# Side-chain requirements of an antibody Fv directed at an actinomycete carrier domain

The target was a carrier domain-containing protein from Actinomycetes, and the sequence used may represent one domain of it. Its binding site combined a largely hydrophobic helical surface with neighbouring loops and several acidic residues.

Target sequence: MPDATLTAELKDYLESEALIRFGEEITEDTDLFKAGVLDSFGYIALMNHLHERYGVELGEELLDSVRVSLRAIVELVEASAVPSAAHGEDGR

Starting antibody Fv: VH: QVQLQQPGAELVKPGASVKLSCKASGYTFTKNSIHWVKQRPGRGLEWIGRISPYSGLAKYNEKFKSKATLTVDKPSSTAYMQLSSLTSEDSAVYYCARNPPDIFTPIFYWGQGTTLTVSS VL: QAVVTQESALTTSPGETVTLTCRSSTGAVTTYNLANWVQEKPDHLFTGLIGGTSNRAPGVPARFSGSLIGDKAALTITGAQTEDEAIYFCALRVGTLLVFGGGTKLTVL

Here is the predicted structure of the unmutated complex.
């Protein structure tokens, strides 16, 4: 289960920096990249934020996701903070 | 072809407001932020802000927060910048520009600019 | 607030290699600054050259390349041509803002 505090922090960040509001139109499962609200500026800003705020590197790993969403970003941040063999199963 | 079309010139009086347009074509309008940039001779380029055509929300350089208002009209694929309480310091060329959606090749595409002259 | 600094002017000759630099007051320039290079020719004709530090825009001649050199972003023109005489601006992403340098006037004689 995603950490509710982490989810709230990332939601607030994304609404402020990517110029979106989560609700009926953009949900926590919406592909932000396909929707066009997370462009090259937004992606680099997000990566820098994740690095500075949570101490993690998410570049290529996030790009391997089929869906770039709030839920997926939270899950990737949590997975990157916990060493796990599950990280070796990319490319499925 | 990605194109951002801007009127060539606007002449306005001090104290008035003006609304500058930037009509996009050649891509899905809601897919990219539109940036606005000010150029004065010898002053280089200043980033004013950006707007998401998807949400209509904008981010501003603090210097311009009380001067500029960014909006979009999705049906016409047009972004707008309104400049209020015009003074001679607002005389400049104003550009709209966009980022590509591809995060591996972030390239700005520029409009031709609108020359704004604020003169009594 | 962040300041982005470029050489004010450089002179080169046709066939020579010239390098323009872009420095940030906030520290070393990295790939996270998403360095962009834009060419301005007379009558406000802007052309995007390089984005994301080193990615050449479609249709830009191969003689233009972008890189990081030391603590700076750099635009290198290998085999400069007379039509390369222009003003070159860099822009850096600093926090949530985009900050332009003052521009470098390149003269090709």
């Amino acid at each position: 289960m995603p950490d509710a505090t982490l989810t709230a922090e990332l939601k607030d960040y994304l609404e402020s920096e990517a110029l979106i509001r989560f609700g009926e139109e953009i949900t926590e499962d919406t592909d932000l990249f396909k929707a066009g609200v997370l462009d090259s500026f937004g992606y680099i800003a997000l990566m820098n934020h994740l690095h500075e705020r949570y101490g993690v590197e998410l570049g290529e790993e996030l790009l391997d996701s089929v869906r770039v969403s709030l839920r997926a970003i939270v899950e990737l941040v949590e997975a990157s903070a916990v060493p796990s063999a599950a990280h070796g199963e990319d490319g499925r | 072809q990605v194109q951002l079309q801007q009127p060539g010139a606007e002449l306005v009086k001090p104290g008035a407001s003006v609304k500058l347009s930037c009509k996009a074509s050649g891509y899905t309008f809601t897919k990219n932020s539109i940036h606005w940039v000010k150029q004065r001779p010898g002053r280089g380029l200043e980033w004013i802000g950006r707007i998401s055509p998807y949400s209509g929300l904008a981010k501003y350089n603090e210097k311009f927060k009380s001067k500029a208002t960014l909006t979009v009209d999705k049906p016409s694929s047009t972004a707008y910048m309104q400049l209020s309480s015009l003074t001679s310091e607002d005389s400049a060329v104003y550009y709209c520009a966009r980022n590509p959606p591809d995060i591996f090749t972030p390239i700005f595409y520029w409009g031709q600019g609108t020359t704004l002259t604020v003169s009594s | 607030q962040a300041v982005v600094t470029q050489e004010s002017a450089l002179t080169t000759s046709p066939g020579e290699t010239v390098t323009l630099t872009c420095r940030s007051s906030t520290g070393a320039v990295t790939t996270y600054n998403l360095a962009n290079w834009v060419q301005e020719k007379p009558d406000h004709l802007f052309t995007g050259l390089i984005g994301g530090t080193s990615n050449r825009a479609p249709g830009v001649p191969a003689r233009f390349s972008g890189s990081l050199i030391g603590d700076k972003a750099a635009l290198t023109i290998t085999g400069a041509q007379t039509e390369d005489e222009a003003i070159y601006f860099c822009a850096l992403r600093v926090g949530t803002l985009l900050v332009f340098g003052g521009g470098t006037k390149l003269t090709v004689l």

All structures and effects on binding described here were inferred by computation, and none was measured. Residues are numbered sequentially along each chain; antibody residues carry the prefix VH or VL, and unprefixed residues belong to the target.

In the starting model, CDR-H2 gathered around L19, with VH R50 and VH S55 hydrogen-bonding to the backbones of E17 and L19, respectively. CDR-H3 and the light chain covered the helical surface that included F41 and I44. A script chose the substitutions, and each design was built on the running best and compared with it.

## The light-chain rim and the L19 loop

The first design combined VH I107T with VL Y32E and was superior to the starting antibody by the score. VL Y32 had hydrogen-bonded to E57, whereas the glutamate lay against E52, an unlikely source of benefit given their like charges. VH position 107 had no stable target contact in either form. New hydrogen bonds elsewhere, from VH Y54 to E25, VH N99 to the F41 backbone and the VH P100 backbone to S40, suggested an indirect improvement in fit. Neither substitution could be credited alone, and both were carried forward.

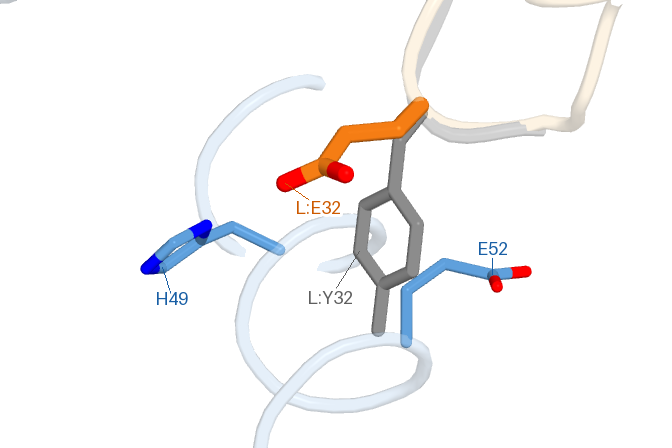
VL Y32E near target H49 and E52, with the old binder laid onto the new pose; close-ups show the old side chain in gray, the new in orange and target residues in blue. Only one of the repeated predictions is pictured each time, with dashes for its possible hydrogen bonds; the text goes by what most predictions agree on, which may be fewer bonds.

VH T30A with VH S55D was expected to reduce affinity greatly, and the pair was discarded. VH T30 had only grazed G36, while VH S55 had bonded to the L19 backbone. The variant could not be placed reliably on the target, so a poor match between aspartate and that backbone remained a conjecture.

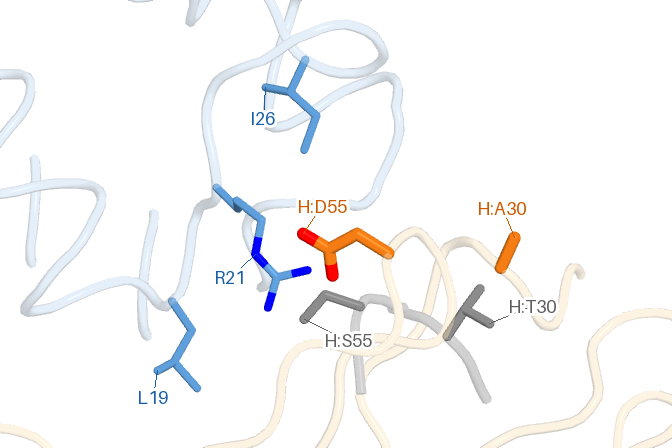
VH S55D and VH T30A, shown with target L19, R21 and I26.

## The F41 helix and the adjoining backbone

VH P106L, made alone, was expected to enhance affinity. The proline had touched I44, but leucine reached both I44 and F41. VH N99 also gained a hydrogen bond to D39 and VH P100 settled against F41, although the bond from VH Y54 to E25 was lost. A longer, more flexible aliphatic side chain probably covered the two hydrophobic residues better. This design became the running best.

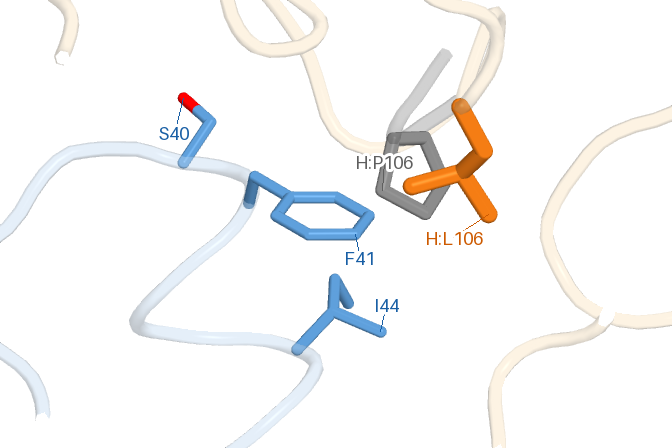
VH P106L beside target S40, F41 and I44.

Pairing VH I103L with VL R93F left the score essentially unchanged. At VH position 103, leucine extended the contact from I44 to include S40, Y43 and L63. VL F93 stayed against F41 but could not form the arginine's salt bridge to E17. Broader packing may have offset the lost charge pair, and neither substitution was retained from this design.

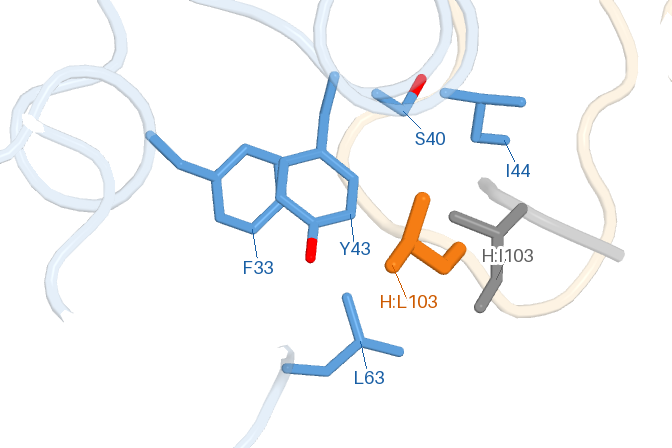
VH I103L among target F33, S40, Y43, I44 and L63.

The design carrying VH R50F and VH L57F was far inferior by the score and was set aside. VH R50 had hydrogen-bonded to the backbones of S16 and E17, and VH L57 had rested on L19 and I20. Phenylalanine cannot donate such bonds, and two rings may have crowded the loop, but no dependable model of the complex emerged to support either explanation.

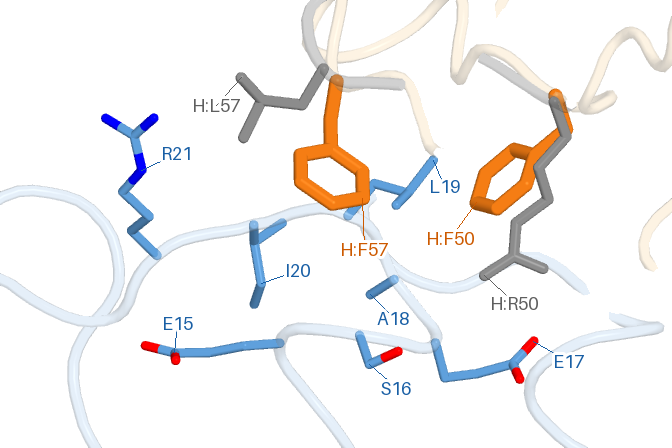
VH R50F and VH L57F laid onto the earlier design's pose, beside target residues E15 to R21.

VH S52N alone made no appreciable difference to predicted affinity. Like serine, asparagine touched L19, and its amide added hydrogen bonds to the backbones of A18 and V37. Light-chain contacts with H49 and E52 disappeared, however. That loss, or the cost of removing water from the amide, may have cancelled the gain, and the running best stood.

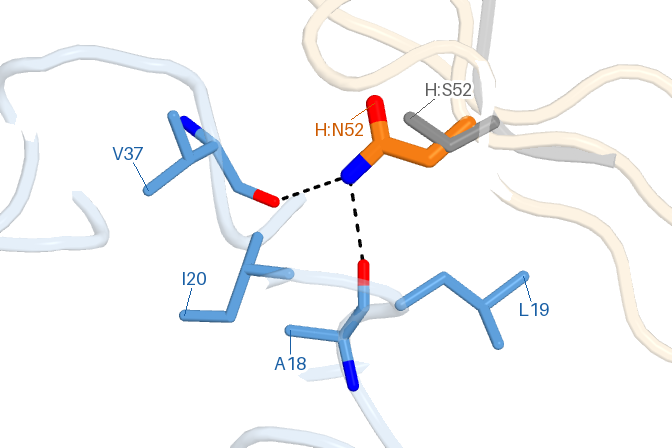
VH S52N with target A18, L19, I20 and V37.

Together, VH S55E, VH I103P and VL T31D were expected to reduce affinity sharply and were rejected. The original residues had supplied, respectively, a hydrogen bond to the L19 backbone, contact with I44 and a hydrogen bond to N48. Two added carboxylates might have been repelled by the acidic target, and proline might have distorted CDR-H3, but the modelled complex was too uncertain to show a cause.

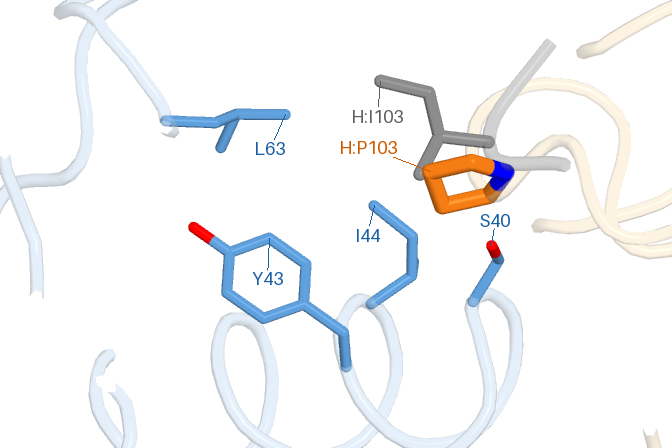
VH I103P laid onto the earlier design's pose, near target S40, Y43, I44 and L63.

VH A58L with VL L34Y proved far inferior by the score and was not kept. VH A58 had scarcely reached L19, whereas VL L34 had sat against F41 and A45. Tyrosine may have been too bulky for that space, although the variant had no reliable binding geometry and the two effects were not separated.

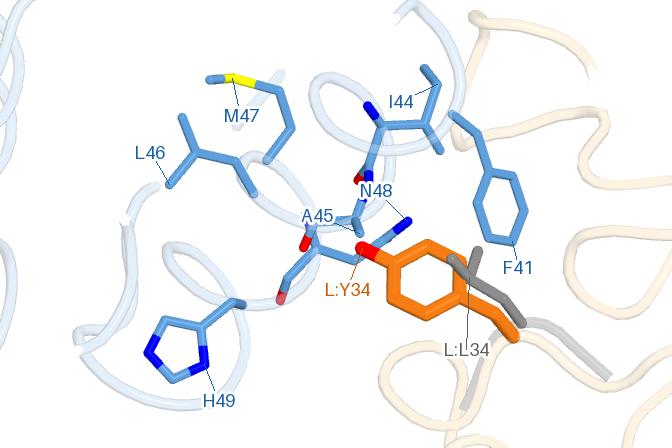
VL L34Y laid onto the earlier design's pose, facing target residues including F41, I44, A45 and N48.

## The surroundings of D39

The single substitution VH N32D was expected to reduce affinity substantially. Asparagine had made only marginal contact with D39, and aspartate placed a negative charge close to that carboxylate. Because the two side chains are nearly the same size, repulsion was the likeliest explanation, illustrating how a position can matter while making little contact. The asparagine was kept.

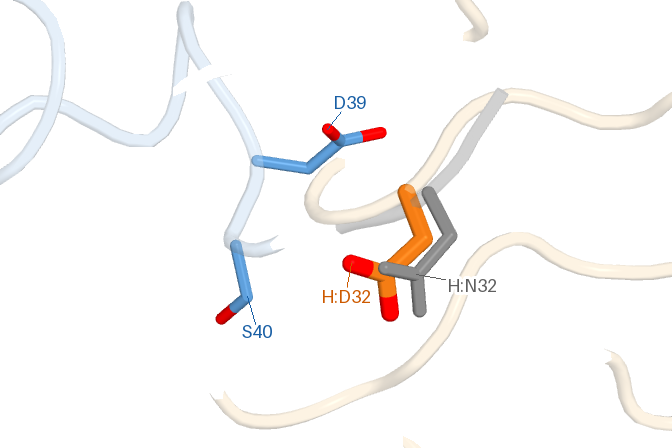
VH N32D next to target D39 and S40.

A design combining VH A58W, VH P101S and VH L106F was far inferior to the running best by the score and was dropped. The tryptophan still only brushed L19, and the serine came against D39. VH F106 contacted S40 and I44, giving up the leucine's contact with F41. Hydrogen bonds to D39 from VH N99 and the VH S33 backbone also vanished. Disruption around both D39 and F41 plausibly explained the decline, without implicating any one substitution.

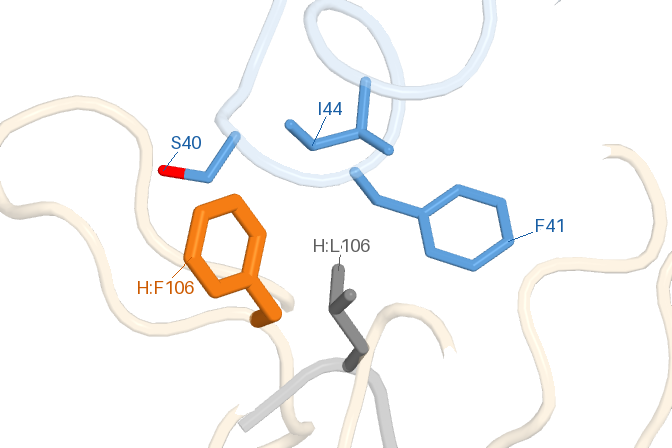
VH L106F beside target S40, F41 and I44.

VH N99P and VH P100I together scored about level with the running best and were not adopted. VH P99 touched D39 but lacked the asparagine's hydrogen bond to it and its contact with F41. VH I100 made a backbone hydrogen bond to S40, where the proline had lain against F41. New contacts from VH Y54 to E25 and I26 may have compensated.

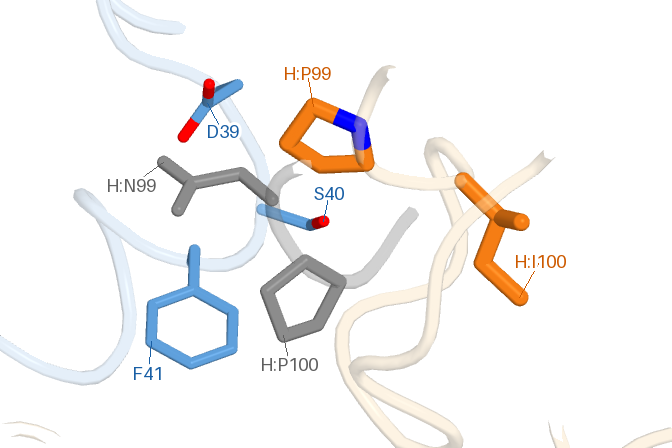
VH N99P and VH P100I with target D39, S40 and F41.

## The E25 and V37 loops and the neighbouring helix

The combination of VH K31R, VH S52N and VL R93F was superior by the score, and all three entered the running best. Whereas VH K31 had merely grazed D39, arginine hydrogen-bonded to the K34 backbone and lay against G36. VH N52 kept the serine's contact with L19 and added bonds to the backbones of A18, L19 and V37. VL F93 retained F41 while giving up the E17 salt bridge, and VH Y54 gained contacts with E25 and I26. VH S52N and VL R93F had each appeared in neutral designs, making the arginine a plausible contributor, but it was never tested alone.

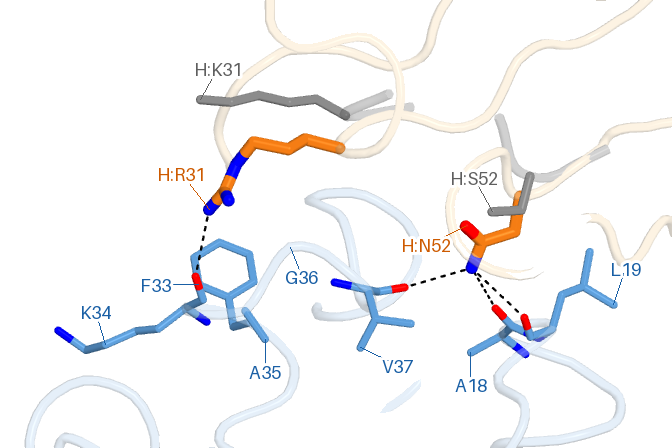
VH S52N and VH K31R with target A18, L19 and residues F33 to V37.

VH N52I with VH Y54R was expected to reduce affinity markedly, and neither was retained. Isoleucine touched L19, V37 and D39 but could not reproduce the asparagine's hydrogen bonds. Arginine kept contact with V37 and bonded to the A35 backbone, while losing the tyrosine's interactions with E25 and I26. VH R50 also lost its bond to the E17 backbone. The new contacts apparently could not replace this polar network.

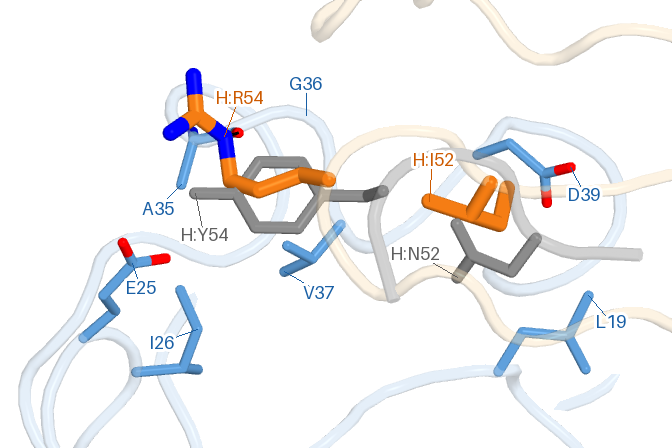
VH Y54R and VH N52I among target residues including L19, E25, I26, A35, V37 and D39.

Introducing VH T30S, VH R31F and VH I103L gave a design that was inferior by the score and was not carried forward. Serine, like threonine, only skimmed G36, and leucine added Y43 to the existing S40 and I44 contacts. Phenylalanine lay against A35 and G36 but forfeited the arginine's bond to the K34 backbone. That loss was a reasonable explanation, though it was not isolated.

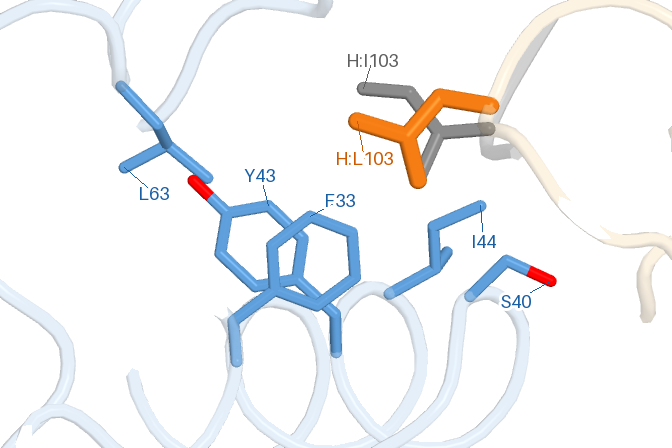
VH I103L shown with target F33, S40, Y43, I44 and L63.

A large reduction in affinity was predicted for VH D102T, VH L106R and VL L34Q together, so the running best was unchanged. The threonine lacked even the aspartate's faint contact with S40. VH R106 and VL Q34 still reached I44, but both lost the contact that the leucines had made with F41. Although the arginine formed a salt bridge with E60, polar side chains seemed poorly suited to covering this hydrophobic patch.

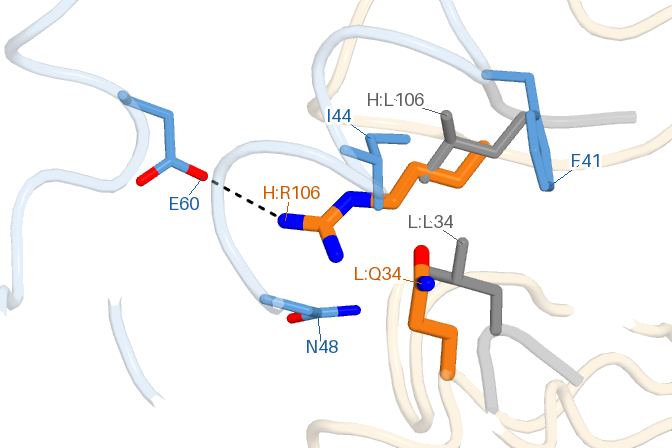
VL L34Q and VH L106R near target F41, I44, N48 and E60.

VH Y54Q was inferior by the score, and tyrosine was kept. Glutamine preserved contact with V37 but lost the hydrogen bond to E25 and the packing against E25 and I26. This isolated change suggested that tyrosine suited the site by offering both a broad ring and a hydroxyl able to reach the carboxylate.

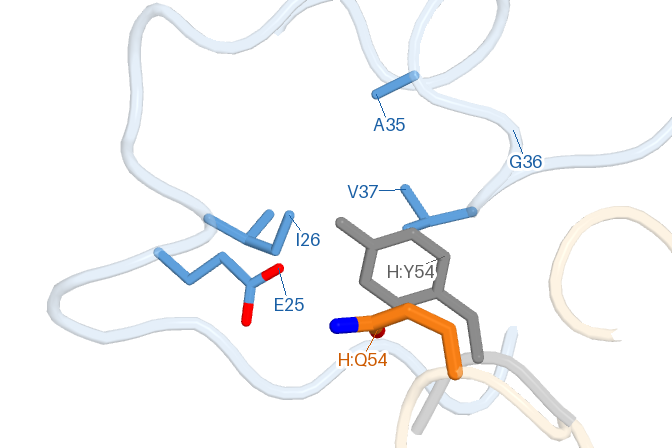
VH Y54Q with target E25, I26, A35, G36 and V37.

VH S33A was expected to leave affinity about the same and was not adopted. Both residues hydrogen-bonded to D39 through their backbone, which probably explained why the serine hydroxyl was dispensable.

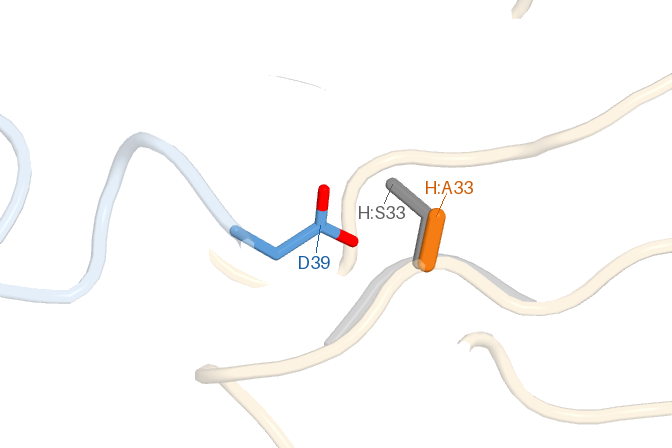
VH S33A beside target D39.

## The interface as a whole

The best design overall carried VH K31R, VH S52N, VH P106L, VH I107T, VL Y32E and VL R93F. It was far superior to the starting antibody by the score, and its interface was predicted with confidence.

Final design: VH: QVQLQQPGAELVKPGASVKLSCKASGYTFTRNSIHWVKQRPGRGLEWIGRINPYSGLAKYNEKFKSKATLTVDKPSSTAYMQLSSLTSEDSAVYYCARNPPDIFTLTFYWGQGTTLTVSS VL: QAVVTQESALTTSPGETVTLTCRSSTGAVTTENLANWVQEKPDHLFTGLIGGTSNRAPGVPARFSGSLIGDKAALTITGAQTEDEAIYFCALFVGTLLVFGGGTKLTVL

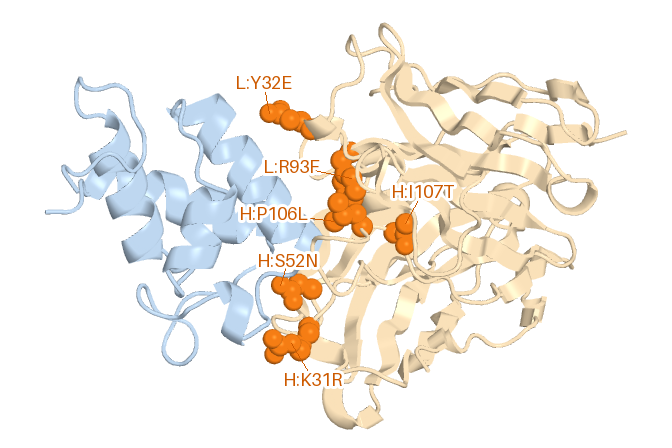
The whole final complex, with the target in pale blue, the binder in pale orange and side chains that differ from the start as orange spheres.

The predictions favored hydrophobic cover over F41 and I44. Leucine at VH position 106 had the most direct support, and it was accompanied by VL L34, VH F108, VL F93 and an aliphatic residue at VH position 103. Along the target's exposed backbone, the favored design used hydrogen-bonding side chains: VH R31 at K34, VH R50 at E17, VH N52 at A18, L19 and V37, and the small VH S55 at L19. These preferences came mostly from combined substitutions and were less certain than that for tyrosine over glutamine at VH position 54. D39 was met by neutral partners, VH N99 and the VH S33 backbone, although both positions tolerated a replacement.

The predictions most clearly disfavored an acid at VH position 32, beside D39. With less certainty about individual causes, they also argued against acids at VH position 55, aromatic or polar replacements for VH L106 and VL L34, and nonpolar side chains at VH positions 31, 50 and 52, where the target offered backbone groups for hydrogen bonding.